# Pairing strands with a Paenibacillus LytTR-type protein

The surface this binder covers is a beta strand and its neighbouring loops on an HTH LytTR-type domain-containing protein from Paenibacillus. The binder, an 87-residue miniprotein, lays its fifth strand alongside the target's. All structures and effects on binding here are computed, not measured.

Target: MLQVSSAAPSRNVYEEFNPKLDAYYFKIGDYGLISFHGRNYTIKKRMSSADKAKLLSDSSFYRLTSNFYVNLDKITHIENQALYFKDKISGDKCIPVSRRTQEQIRRLLIKMNHIAI

Starting binder: DEEKEKELIKILKEKYGAEPAIAENGNPALVVINFAGIKSLIVVEVSGGYQVAVPKGDIIIYYPEPTLLEALKMAVEVLEKAEKKAQ

Each mutant is built on the reference, the best design so far, and compared with it.

## I60T/V78L

Binder I60 pairs with target K44 through its backbone, while V78, in helix 2, makes no lasting target contact. What do threonine and leucine do here?

Prediction: The modelled interface improves, and this mutant becomes the reference. T60 keeps the pairing, L78 stays off the target, and the backbone of binder G37 gains a hydrogen bond to target Y14. The contacts do not reveal which edit helps.

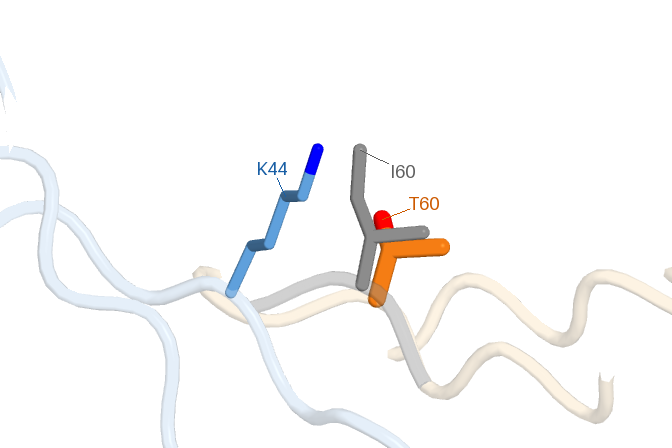
I60T beside target K44, with the old side chain gray, the new one orange and the target's residues blue. Here and below, any dashes link polar atoms that lie close in one sampled model; the text goes by what most predictions agree on, which may be fewer bonds.

## Y62W

Binder Y62 pairs with the backbone of target T42 and rests against K44. How does a larger ring fare?

Prediction: Predicted binding is much weaker, and the binder cannot be placed reliably. Tryptophan may fit this site poorly.

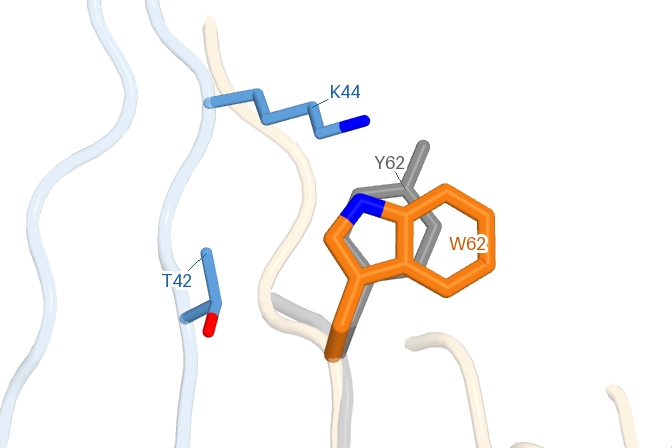
Y62W laid onto the reference pose, near target T42 and K44.

## P64E

Further along strand 5, binder P64 only grazes target N40. What changes with glutamate?

Prediction: The modelled interaction gets much stronger, giving a new reference. E64 pairs with the backbone of target N40, hydrogen-bonds to T42 and S90, and lies against N40, Y41 and S90. Elsewhere, binder D58 gains a salt bridge to target K45, while some contacts with target Y14 go. Glutamate probably helps by supplying both a polar tip and the backbone NH that proline lacks.

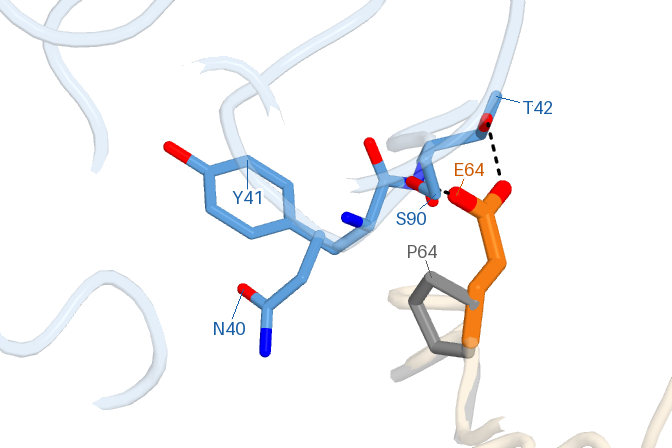
P64E among target N40, Y41, T42 and S90, with the old binder laid onto the new pose.

## I22P/I59M

Binder I22, in strand 1, has no persistent target contact, while I59 in strand 5 sits against target I43 and K45. What follows from proline and methionine?

Prediction: Predicted binding is stronger, and both edits join the reference. M59 keeps the old contacts and also reaches target F17. P22 stays out of contact, so the longer, flexible methionine is the likelier cause, though neither edit is tested alone.

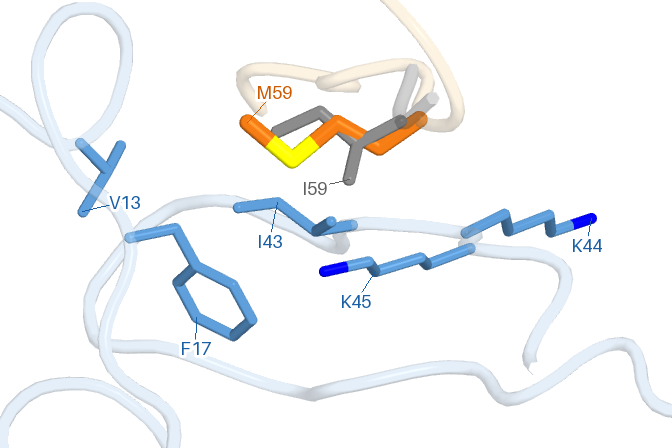
I59M with target V13, F17, I43, K44 and K45.

## K56R/Y63I

From strand 4, binder K56 leans on target Y14 and hydrogen-bonds to the backbones of Y14 and E15. Binder Y63 skims target V13, Y14, N40 and Y41. How do arginine and isoleucine compare?

Prediction: The modelled interface deteriorates sharply. R56 holds target Y14 but loses the E15 bond, and I63 only brushes target N40 and Y41. Binder E64 also loses its Y41 packing and T42 bond on the target. Either edit could be responsible.

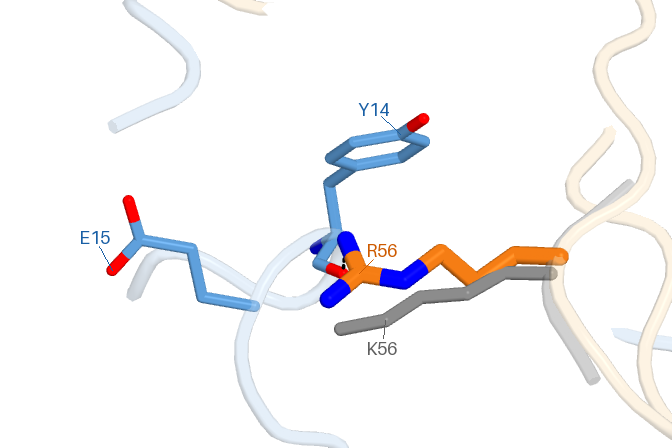
K56R beside target Y14 and E15.

## I61L/Y63F

Binder I61 nestles against target V13, Y14 and I43, beside the lightly engaged binder Y63. What happens on shifting a branch in one and removing a hydroxyl from the other?

Prediction: The modelled interaction gets far weaker. L61 keeps the same partners and F63 settles against target V13 and Y41, but binder E64 loses its packing with target Y41 and its bond to S90. The altered shapes may nudge the strand.

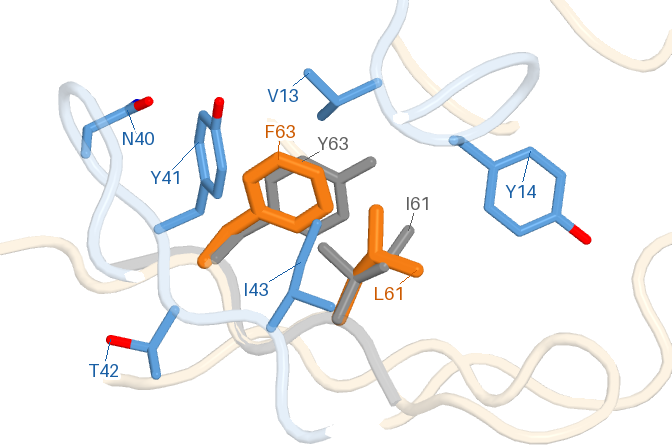
I61L/Y63F with target V13, Y14 and N40 through I43.

## M59I/E64P

Binder M59 reaches target F17, I43 and K45, and binder E64 engages target N40, Y41, T42 and S90. What if both revert to their starting residues?

Prediction: Predicted binding is much weaker. I59 no longer reaches F17, and P64 loses the hydrogen bonds glutamate made. This fits the earlier gains without separating their contributions.

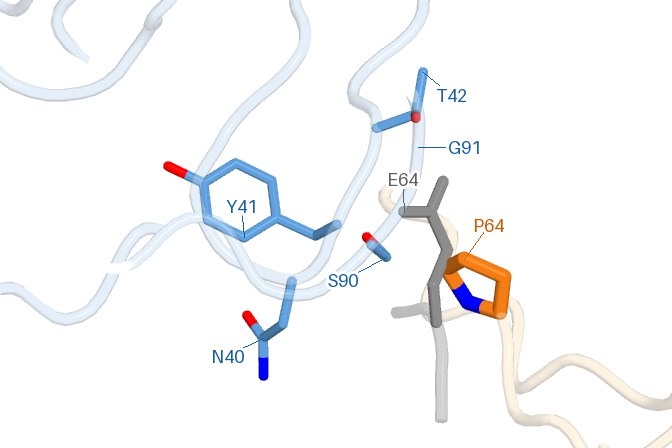
E64P near target N40, Y41, T42, S90 and G91.

## T60W/Y62W

Binder T60 and Y62 pair with target K44 and T42 respectively, and the tyrosine ring lies against both. What do neighbouring tryptophans do?

Prediction: The modelled interface deteriorates greatly. Backbone pairing survives, but W62 stops packing against target T42, and binder E64 loses contacts with target Y41 and T42. Given its earlier result, Y62W may be enough to explain this.

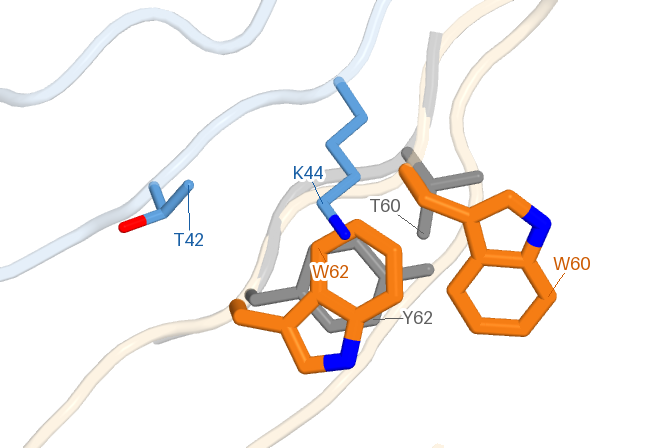
T60W/Y62W beside target T42 and K44.

## T60S

Binder T60 holds target K44 through its backbone. Does removing its methyl group matter?

Prediction: Predicted binding is essentially unchanged, and the reference keeps threonine. S60 makes the same pairing, although binder K56 loses its bond to target E15. The methyl appears to contribute little.

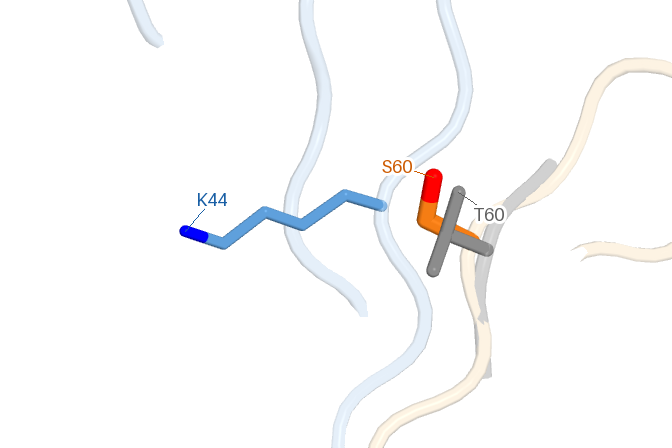
T60S beside target K44.

## I38K

Binder I38 sits in a loop, just brushing target Y14. What does a positive charge do there?

Prediction: The modelled interaction gets weaker. K38 finds no stable partner, and binder K56 and E64 lose their bonds to target E15 and T42, respectively. The effect seems indirect, and the contacts leave its cause unclear.

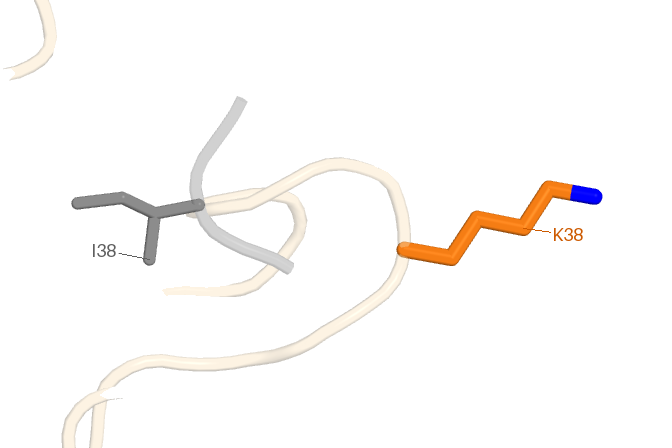
I38K with the old binder laid onto the new pose and no target residue near enough to draw.

## T60V/E64D

Binder T60 pairs with target K44, while binder E64 reaches across target N40, Y41, T42 and S90. How do a nonpolar valine and a shorter acid perform?

Prediction: Predicted binding is weaker. Both backbone pairings remain, but D64 has none of glutamate's other contacts. Aspartate is probably too short despite its identical charge, though V60 may also contribute.

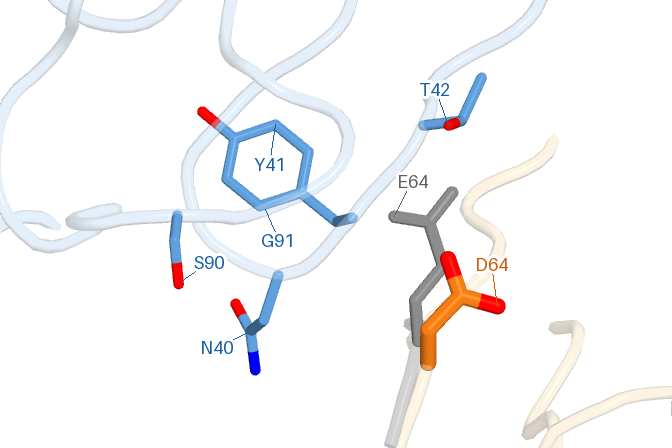
E64D with target N40, Y41, T42, S90 and G91.

## P55F/Y62I

Binder P55, in strand 4, grazes target Y14, and binder Y62 covers target T42 and K44. What if the first gains an aromatic ring and the second gives one up?

Prediction: The modelled interface deteriorates severely. F55 makes no lasting contact, and I62 keeps only its backbone pairing. Binder K56 trades its bonds to the target backbone for a salt bridge with target E15. Both that rearrangement and the lost ring packing may matter.

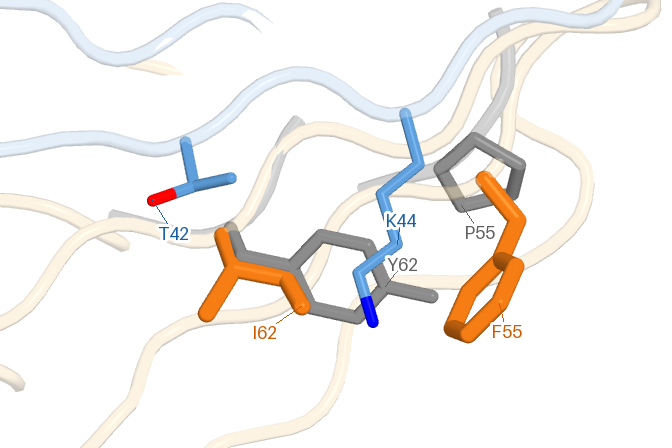
P55F/Y62I with target T42 and K44.

## Y62K

The ring of binder Y62 lies across target T42 and K44. Can a long, flexible lysine take its place?

Prediction: The modelled interaction gets much weaker. K62 still pairs with T42 but loses the packing. The missing ring is a likely cause, perhaps compounded by a positive charge near target K44.

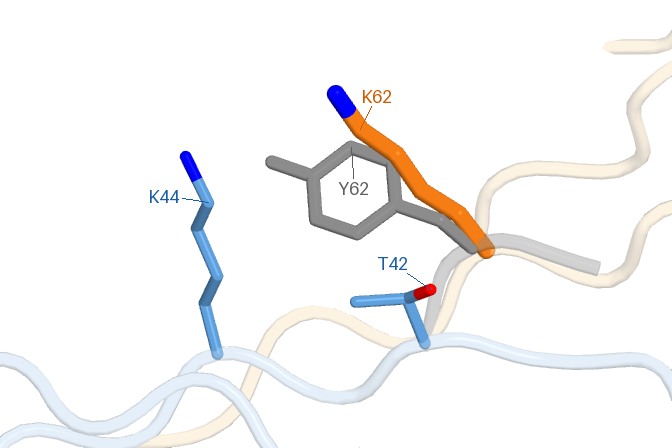
Y62K beside target T42 and K44.

## D58E/E64D

Binder loop residue D58 rests against target K45, while the side chain of binder E64 bonds to target T42 and S90. What if the acids trade places?

Prediction: Predicted binding comes out weaker. E58 only skims target K44, K45 and R46, and D64 again keeps just its backbone pairing. Length seems to matter at 64, though the share due to D58E is unknown.

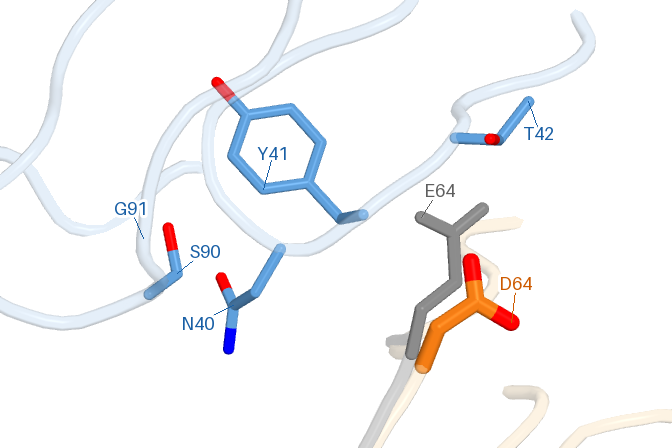
E64D near target N40, Y41, T42, S90 and G91.

## Y62H/E64K

Binder Y62 and E64 both touch target T42, with the ring extending to K44 and the acid to S90. What do histidine and lysine make of this patch?

Prediction: The modelled interface deteriorates. Both residues retain only their backbone pairing. Histidine may be too small to cover the site, and lysine cannot accept hydrogen bonds as glutamate does.

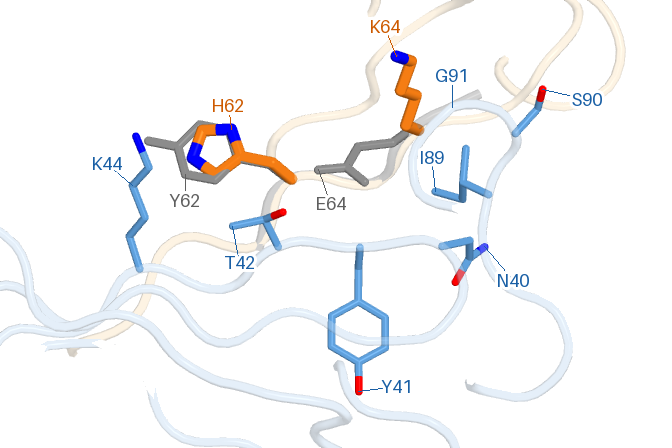
Y62H/E64K with target N40, Y41, T42, K44 and I89 through G91.

## M59K

Binder M59 lies against target F17, I43 and K45. How does a charged side chain of similar length fare?

Prediction: Predicted binding is far weaker, and no dependable bound arrangement emerges. A positive charge probably suits neither the nonpolar F17 and I43 nor the like-charged K45.

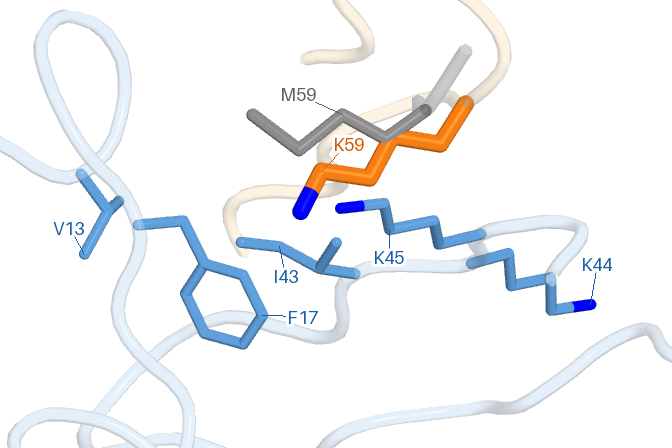
M59K laid onto the reference pose, near target V13, F17, I43, K44 and K45.

## The final design: I22P/I59M/I60T/P64E/V78L

The best design is the reference established by I22P/I59M. Its interface is confidently modelled, and its predicted binding is much stronger than the starting binder's.

Final binder: DEEKEKELIKILKEKYGAEPAPAENGNPALVVINFAGIKSLIVVEVSGGYQVAVPKGDMTIYYEEPTLLEALKMAVELLEKAEKKAQ

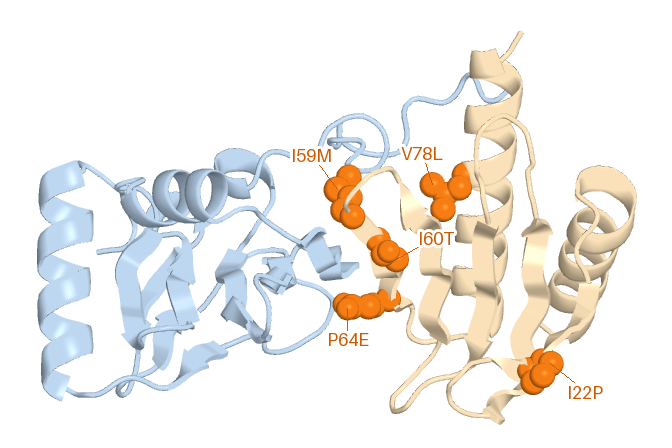
The final complex, with the target pale blue, the binder pale orange and side chains that differ from the start as orange spheres.

## What this target wants

The predictions favor a binder strand whose positions 60, 62 and 64 pair with the backbones of target K44, T42 and N40. Several poorer mutants keep that pairing, so side chains matter too. Glutamate at 64 reaches target T42 and S90, tyrosine at 62 covers T42 and K44, and a small polar threonine or serine serves at 60.

Alongside these, the predictions favor nonpolar residues, with binder M59 against target F17 and I43, and binder I61 against target V13, Y14 and I43. Binder V54 and K56 hold the target loop around Y14, while binder D58 and E65 touch target K45 and N40 at either end of the pairing.

They argue against lysine at binder positions 38, 59 or 62, and against tryptophan at 62. Proline, aspartate and lysine at 64 also look unfavorable, although the last two appear only alongside other edits. Even conservative swaps deserve caution, since I61L/Y63F greatly weakens predicted binding.